# Reading a binder interface, one substitution at a time

The target is the polyisoprenoid-binding protein YceI from *Ornithinimicrobium cerasi*; the binder is a 65-residue minibinder. Every structure and effect below is computed, resting on how a prediction model scores the interface, and none is measured.

Target sequence: MTLFDPSMSGEWRFDPAHTRVGFSARHAMVTTVRGTFKEVSGVIRVDAEEVSRSSVEVVIQAASVDTYNAQRDEHLRSVDFFDVETYPEIRFVSSTVDEVEEDNFMVVGDLTIKSTTKQVAIPIALLGIQRDPMGNLRAGFEATRRLNRKEFGLHWNMPLDKGGVLVSEKVSLEFEISAIKTEDADQAS

Starting binder: GDEEEYQELYKKLNPEERRLFLMYLQEKEDYEEDDYGGDGDDDEDLERFFALFYFYLKQKAAANQ

Predicted starting complex, target first:
């Protein structure tokens, strides 16, 4: 089953129970620091007849950052990094969606972190479309994108337990998305 | 060579797409400078990204004709 089947057109919403947005960064090439954002929502509007009219919008609650270290997480929320009281959301809003290869798409859009908005291109792979046991039409997507965090004003390095700087300037963003078509139950055959 | 191909591609892109092409070139250069720390597996994913991004830009250039 592919996105080019006309029945795939419509609104698809992220399933928060099966969606993960994560990041990783390297320290001195010997250690990887990993985290996730636990509160993520998103909408994909699919136009199966003309993929270029499709759109994606993602909202991440920056305060939901979780690196499995409460002291580090509190620091990441502070004015030294995400400043979540001033900038509660990280947002992505697509401007174009194009198929590059079968089941591989390039989504270009505006990524906003704190006060900085930058246009980014994100390659996304469609992993499959299946009807789940509850009758929902479900699509899986996967994406990885390396970014330079300094482009978004994230200049402050995090101290590690042993001192020194924690984090490479390059940060990998990792997306594992499960989306459910929301209008499937209302459509007559 | 590659320089001639890049110039022809750049000319066919609109201003927004040209910014993306310059971003591609900068990121590719940065990747080549950072490669001494990689062990191969992560680099294969990045090389795939660059290939897809370049194909995307070529598709945009062709569509603009």
């Amino acid at each position: 089953m592919t996105l080019f089947d006309p029945s795939m057109s419509g609104e698809w919403r992220f399933d928060p129970a099966h969606t993960r947005v994560g990041f990783s960064a390297r320290h001195a090439m010997v250690t990887t620091v990993r985290g996730t954002f636990k509160e993520v929502s998103g909408v994909i509007r699919v136009d199966a007849e003309e993929v270029s009219r499709s759109s994606v919008e993602v909202v991440i609650q920056a305060a939901s950052v979780d690196t499995y270290n409460a002291q580090r997480d509190e620091h990441l929320r502070s004015v030294d990094f995400f400043d979540v009281e001033t900038y509660p959301e990280i947002r992505f809003v697509s401007s174009t969606v194009d198929e590059v290869e079968e089941d591989n798409f390039m989504v270009v859009g505006d990524l906003t972190i704190k006060s900085t908005t930058k246009q980014v291109a994100i390659p996304i792979a469609l992993l499959g479309i299946q009807r789940d046991p509850m009758g929902n039409l479900r699509a899986g997507f996967e994406a990885t994108r390396r970014l330079n965090r300094k482009e978004f004003g994230l200049h402050w390095n995090m101290p590690l337990d042993k001192g020194g700087v924690l984090v490479s300037e390059k940060v990998s963003l990792e997306f594992e998305i499960s989306a459910i078509k929301t209008e499937d139950a209302d459509q007559a055959s | 060579g590659d320089e001639e191909e890049y110039q022809e591609l750049y000319k066919k892109l609109n201003p927004e797409e040209r910014r993306l092409f310059l971003m591609y070139l900068q990121e590719k250069e940065d990747y080549e400078e950072d490669d001494y720390g990689g062990d191969g597996d992560d680099d294969e994913d990045l090389e795939r990204f660059f290939a897809l991004f370049y194909f995307y830009l070529k598709q945009k250039a062709a569509a603009n004709q």

The starting design is modelled with helices 2 and 3 against target strands. On helix 3, L52, F53, F55 and Y56 lie over a largely nonpolar strip that includes the target's V100, M106, V108 and A121. Charges frame this strip. The binder's E27, D30 and D34 face the target's basic R145 and K170, while its R48 and K60 face the acidic E101 and D98. This design is the first incumbent. Each new design is compared with the incumbent of the moment, and replaces it only if predicted to bind better.

## 1. M23N/L52E

Problem: Compared with the incumbent, has the M23N/L52E version improved predicted binding to the target?

Solution: No, predicted binding declines, and the incumbent stays. On helix 2, M23 only grazes the target's Q119 and R145; on helix 3, L52 rests against V100 and E101. The model places neither new side chain reliably. L52E probably hurts by putting a negative charge beside the target's acidic E101, though the pair isn't separated.

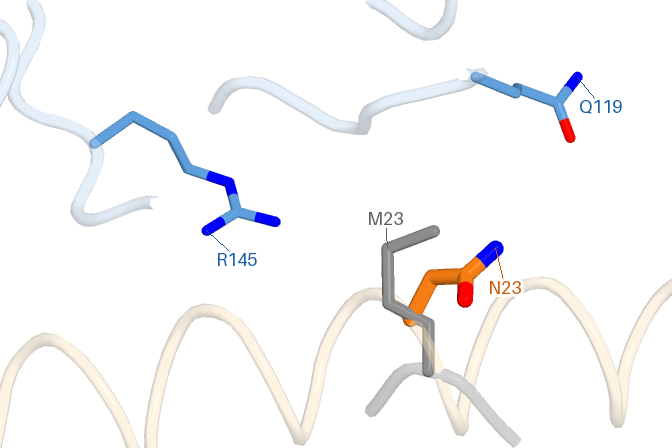
Close-up of M23N laid onto the earlier design's pose, old side chain gray, new one orange, and target residues Q119 and R145 blue. Dashes in these pictures mark polar contacts in a single prediction; some don't hold up in repeat predictions, and the text doesn't count them.

## 2. D30P/L46Y

Problem: Imagine a binder that differs from the incumbent only by D30P/L46Y. How would its predicted affinity compare?

Solution: Lower than the incumbent's, which stays. D30, on helix 2, forms a salt bridge with the target's K170, and L46, on helix 3, lies against R146. Neither replacement gets a dependable position. Proline carries no charge, so losing the K170 pairing is a likely cost; the share due to L46Y is unknown.

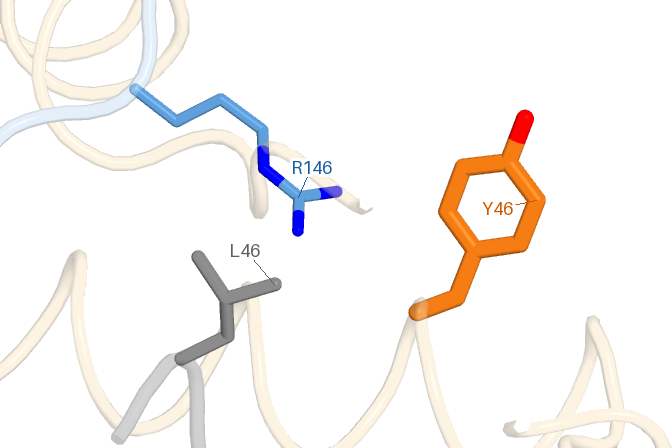
Close-up of L46Y laid onto the earlier design's pose, with target residue R146.

## 3. F55K

Problem: Could F55K give the binder a tighter predicted hold on the target?

Solution: Yes, a much tighter one by prediction, and F55K is carried forward. On helix 3, F55 touches the target's V100. K55 keeps that contact and adds a salt bridge with E101. The gain plausibly comes from placing a positive charge by an acidic residue while the side chain's carbon chain still covers the valine.

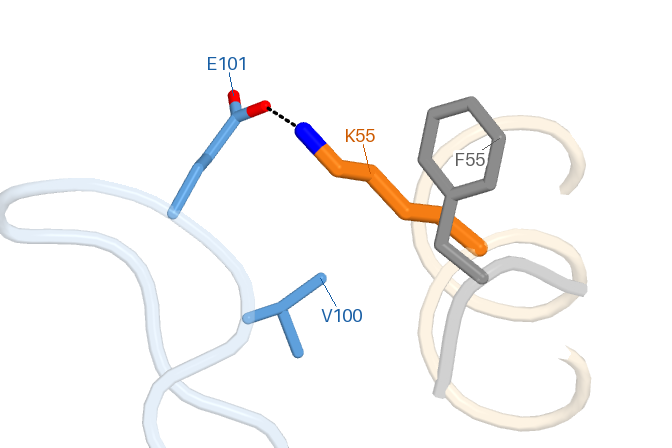
Close-up of F55K with target residues V100 and E101.

## 4. E27S/F53Y

Problem: E27S/F53Y: keep or toss, by predicted binding?

Solution: Toss; predicted binding worsens. On helix 2, E27 pairs with the target's R145, whereas S27 merely brushes it. On helix 3, Y53 retains F53's contacts with M106 and A121. The lost charge pairing is the likelier cause, but the added hydroxyl of tyrosine near nonpolar neighbors can't be excluded.

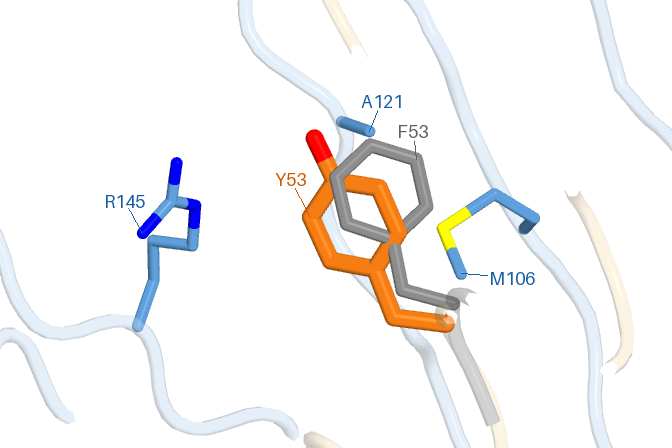
Close-up of F53Y with target residues M106, A121 and R145.

## 5. E27R/L52F

Problem: What does E27R/L52F do to the binder's predicted affinity?

Solution: Lowers it sharply, so the incumbent stays. E27 holds the target's R145 by a salt bridge, and L52 touches V100, E101, N104 and M106. Neither new side chain is placed with confidence. E27R sets a positive charge toward a positive residue, which probably contributes; what the bulkier F52 adds is unresolved.

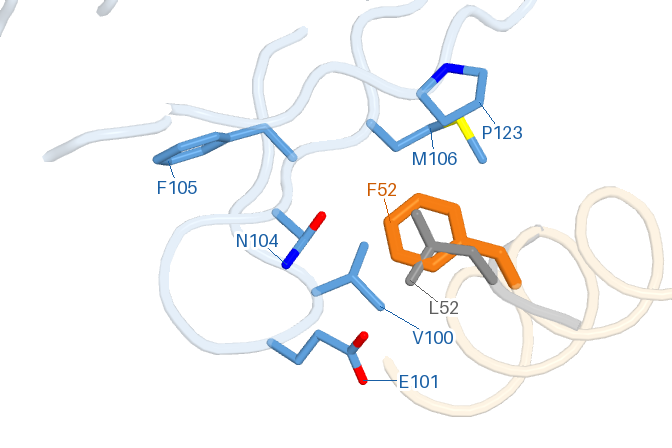
Close-up of L52F with target residues V100, E101, N104, F105, M106 and P123.

## 6. K55R/Q59F

Problem: Compared with the incumbent, does K55R/Q59F improve predicted binding?

Solution: No, predicted binding declines. On helix 3, K55 touches V100 and pairs with E101; R55 still touches V100 and hydrogen-bonds to its backbone, but the E101 salt bridge is gone. Q59 also hydrogen-bonds to V100's backbone, while F59 lies against D98 instead. Phenylalanine's side chain cannot hydrogen-bond like glutamine's, a probable loss, though the two changes remain entangled.

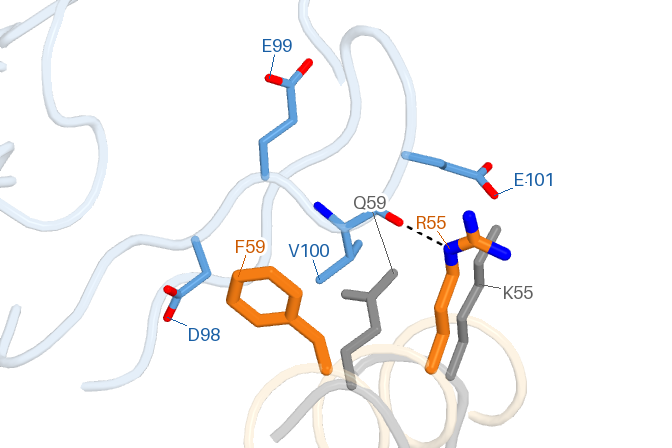
Close-up of K55R and Q59F with target residues D98, E99, V100 and E101.

## 7. E27Q/K55T

Problem: Picture the incumbent with only E27Q/K55T changed. How does its predicted affinity compare?

Solution: Far lower, so neither change is kept. Q27 swaps the salt bridge with the target's R145 for a hydrogen bond. T55 still reaches V100 but loses the salt bridge with E101. Both substitutions remove a charge that faces its opposite, which likely explains the drop, without showing which matters more.

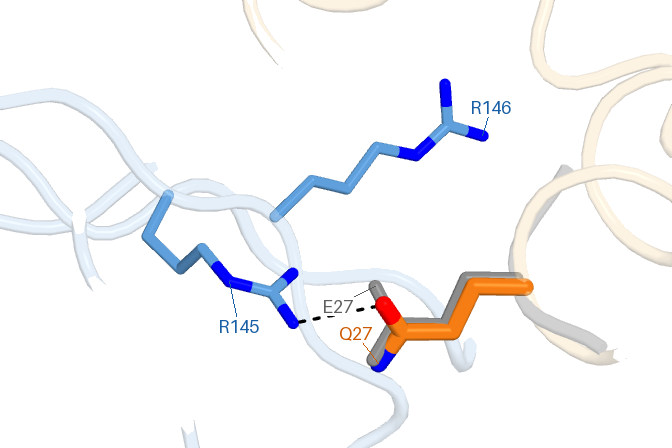
Close-up of E27Q with target residues R145 and R146.

## 8. K55R

Problem: Could K55R, alone, give a tighter predicted hold?

Solution: No, a looser one by prediction, and K55 stays. R55 touches V100 and pairs with E101 just as K55 does. Charge is conserved as well, so the contacts do not explain the decline. The lesson is narrow: arginine isn't an equal substitute here, at least to the model.

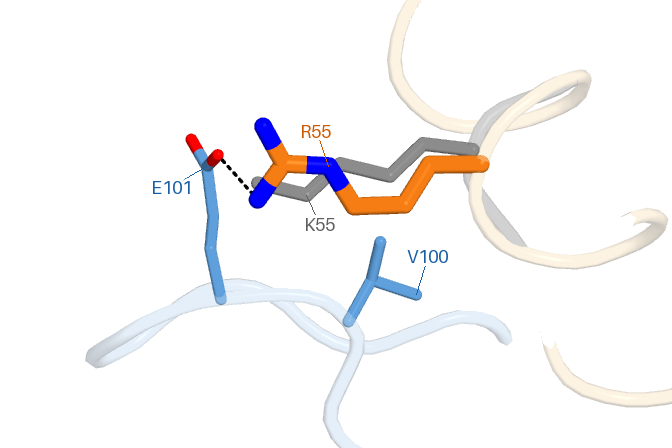
Close-up of K55R with target residues V100 and E101.

## 9. F53W/Y56Q

Problem: F53W/Y56Q: keep or toss, on predicted binding?

Solution: Toss; it is predicted to bind worse. On helix 3, F53 touches M106 and A121, but W53 touches only A121. Y56 spans D98, V100, M106 and V108; Q56 gains a hydrogen bond to D98 and loses V108. A polar amide is probably a poor match for so nonpolar a strip, though W53 may share the blame.

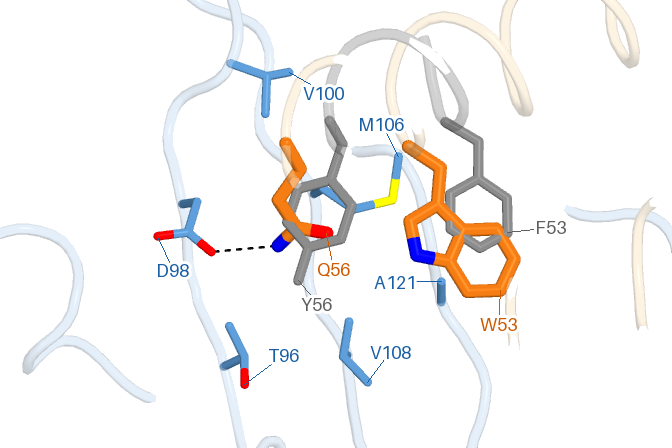
Close-up of Y56Q and F53W with target residues T96, D98, V100, M106, V108 and A121.

## 10. D42E/Y56M

Problem: What does D42E/Y56M do to predicted affinity?

Solution: Raises it, and both substitutions join the incumbent. D42, at the start of helix 3, has no lasting contact, and E42 just grazes the target's S172. M56 gives up Y56's contact with V108 but keeps D98, V100 and M106. Methionine's nonpolar chain plausibly suits V100 and M106, yet D42E came along, so the credit is shared.

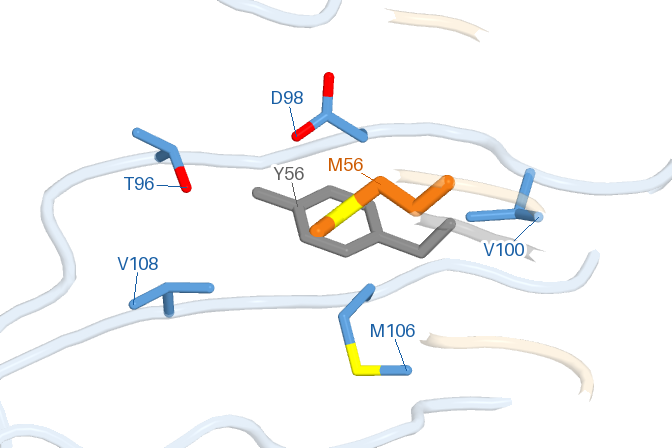
Close-up of Y56M with target residues T96, D98, V100, M106 and V108.

## 11. E16D/K55H

Problem: Compared with the incumbent, has E16D/K55H improved predicted binding?

Solution: No, it is predicted to decline. On helix 2, E16 has only a marginal contact with Q119, which D16 loses. H55 keeps V100 but drops the E101 salt bridge, and Q59 lets go of V100 too. Histidine is often uncharged near neutral pH, so weaker pairing with E101 is a likely factor.

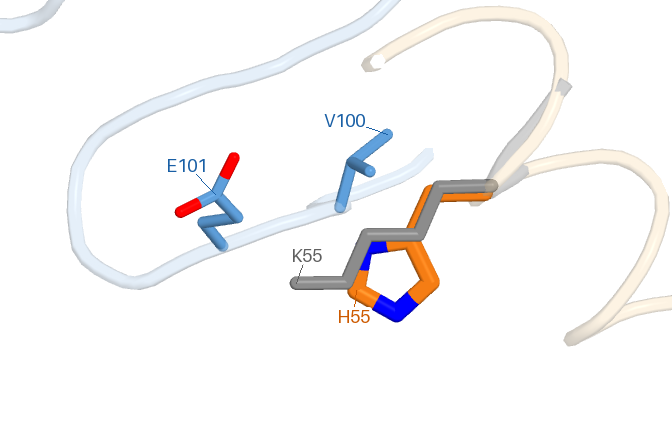
Close-up of K55H with target residues V100 and E101.

## 12. D45R/L46E

Problem: Suppose the incumbent changes only by D45R/L46E. How would its predicted affinity compare?

Solution: Higher, so both are carried forward. Early in helix 3, D45 touches nothing consistently, while R45 rests on the target's T144. L46 lies against R146; E46 instead forms a salt bridge with R145. An acid facing this basic patch is a plausible source of the gain, but the two substitutions aren't separated.

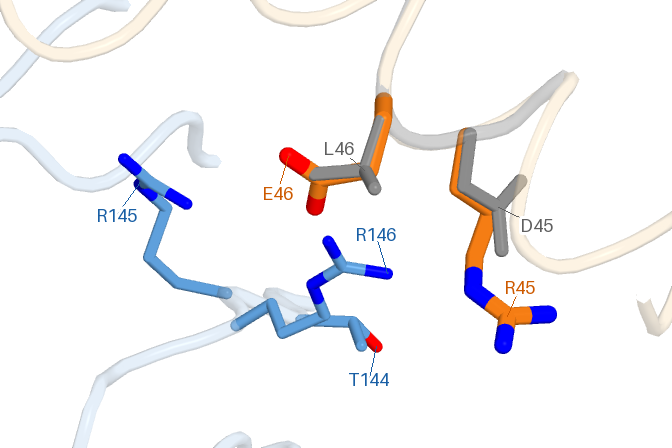
Close-up of L46E and D45R with target residues T144, R145 and R146.

## 13. D34E

Problem: Could D34E tighten the predicted hold?

Solution: No, the predicted hold stays similar, and the incumbent keeps D34. This loop residue pairs with the target's R146; E34 pairs with both R146 and K170. Meanwhile M23 loses its contact with V120. Both acids carry the same charge, which may be why they score alike.

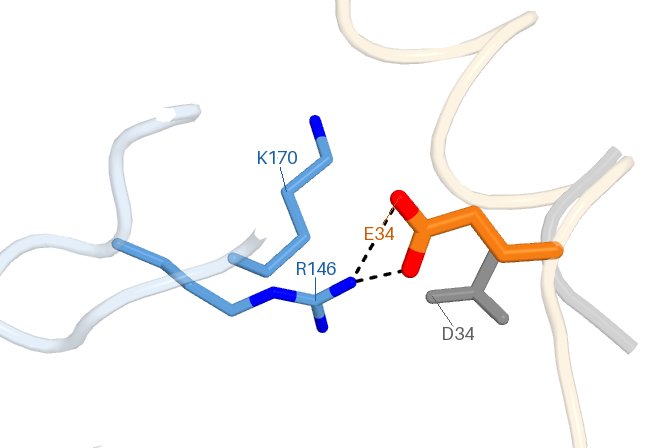
Close-up of D34E with target residues R146 and K170.

## 14. D43V/F49M

Problem: D43V/F49M: keep or toss, by predicted binding?

Solution: Toss; the prediction is worse. D43 touches nothing steadily, before or after. On helix 3, F49 covers M106, A121, P123 and R145, whereas M49 keeps only P123. Salt bridges from D39 to R26 and from E46 to R145 vanish as well. Losing the broad aromatic surface is a likely part of the cost.

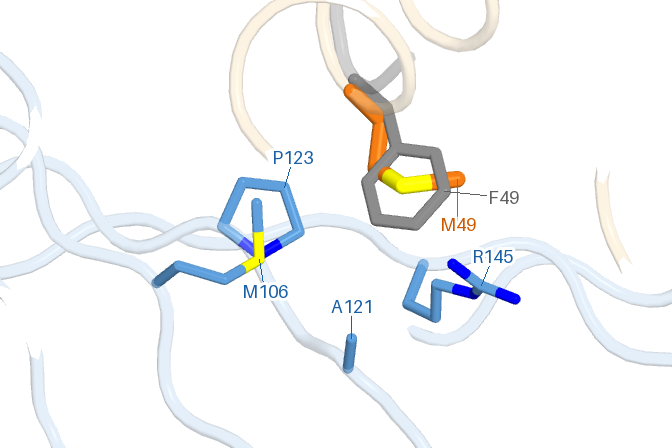
Close-up of F49M with target residues M106, A121, P123 and R145.

## 15. R45W/K60M

Problem: What does R45W/K60M do to predicted affinity?

Solution: Lowers it, so R45 and K60 remain. W45 still rests on T144. K60, late in helix 3, forms a salt bridge with D98, which M60 only skims. Methionine has no charge to offer that acid, so K60M is the likelier culprit, though the pair was tested together.

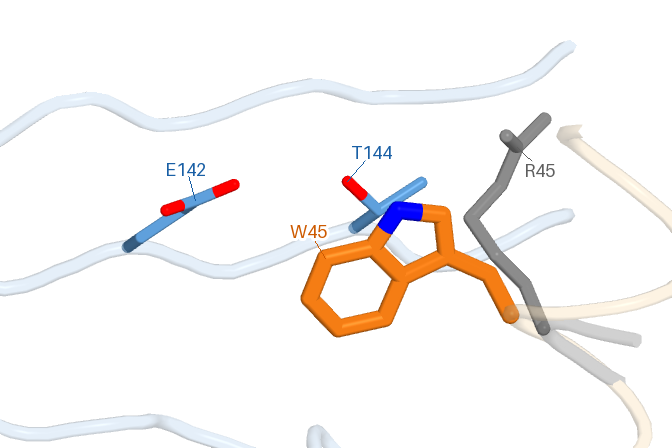
Close-up of R45W with target residues E142 and T144.

## 16. F53M/M56V

Problem: Compared with the incumbent, does F53M/M56V improve predicted binding?

Solution: No, predicted binding falls steeply. M53 still meets M106 and A121, and V56 still meets D98, V100 and M106. Elsewhere, D39 loses its salt bridge with R26 and L52 its contact with M106. Both new side chains are nonpolar, but valine is smaller than methionine, so poorer filling is one possible reason.

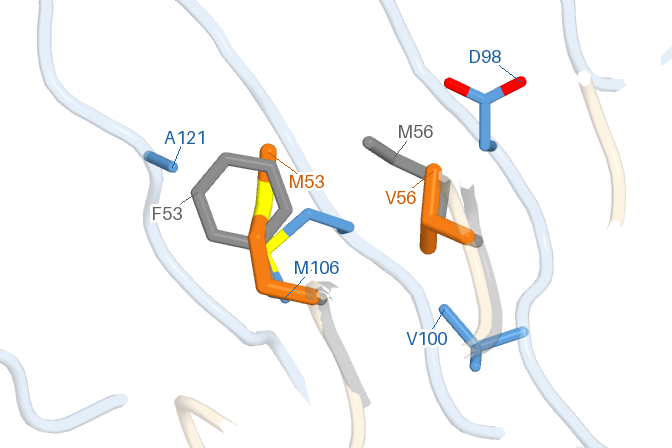
Close-up of M56V and F53M with target residues D98, V100, M106 and A121.

## 17. D39S/F49M

Problem: Imagine the incumbent with D39S/F49M alone. How would its predicted affinity compare?

Solution: Lower, so the incumbent stands. D39, in the loop, pairs with the target's R26, and uncharged S39 makes no stable contact. M49 keeps P123 and R145 but loses M106 and A121. The missing charge and the missing aromatic ring are both plausible causes.

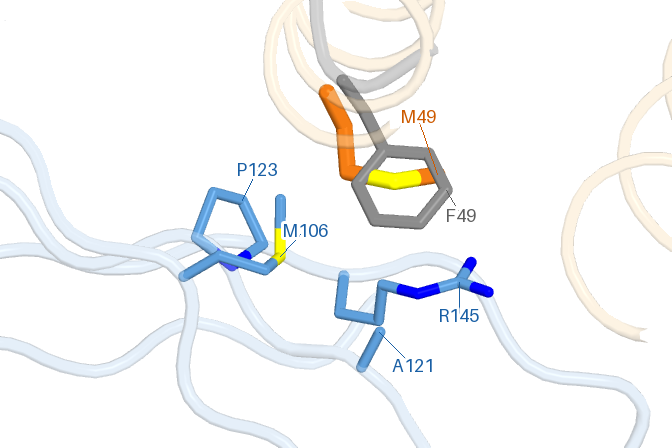
Close-up of F49M with target residues M106, A121, P123 and R145.

## What this target wants from a binder

The best design is the incumbent from design 12, carrying F55K, D42E, Y56M, D45R and L46E. It is predicted to bind far better than the start, with a confident modelled interface.

Final binder: GDEEEYQELYKKLNPEERRLFLMYLQEKEDYEEDDYGGDGDEDEREERFFALFYKMLKQKAAANQ

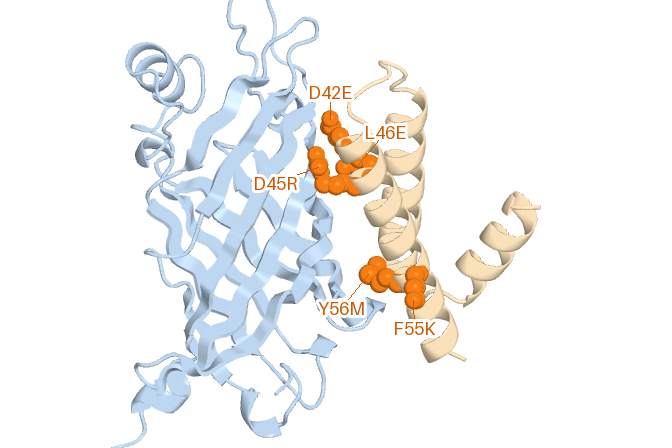
The whole final complex, target pale blue and binder pale orange, with side chains that differ from the start as orange spheres.

The predictions favor a nonpolar center edged by matched charges. Over V100, M106, A121 and P123, they favor phenylalanine at 49 and 53, leucine at 52 and methionine at 56. Each alternative tried at 49, 52 and 53 scored worse, but always alongside another change.

Facing the basic R26, R145, R146 and K170, they favor acids at 27, 34, 39, 42 and 46. Aspartate and glutamate score alike at 34, while every replacement of E27 came in a losing pair. Facing the acidic D98 and E101, they favor lysine at 60 and 55. Position 55 has the clearest evidence: alone, F55K helps greatly and K55R hurts.

What to avoid, on these predictions, is removing or reversing a paired charge, placing polar groups over the nonpolar strip, and assuming that preserved contacts mean preserved binding.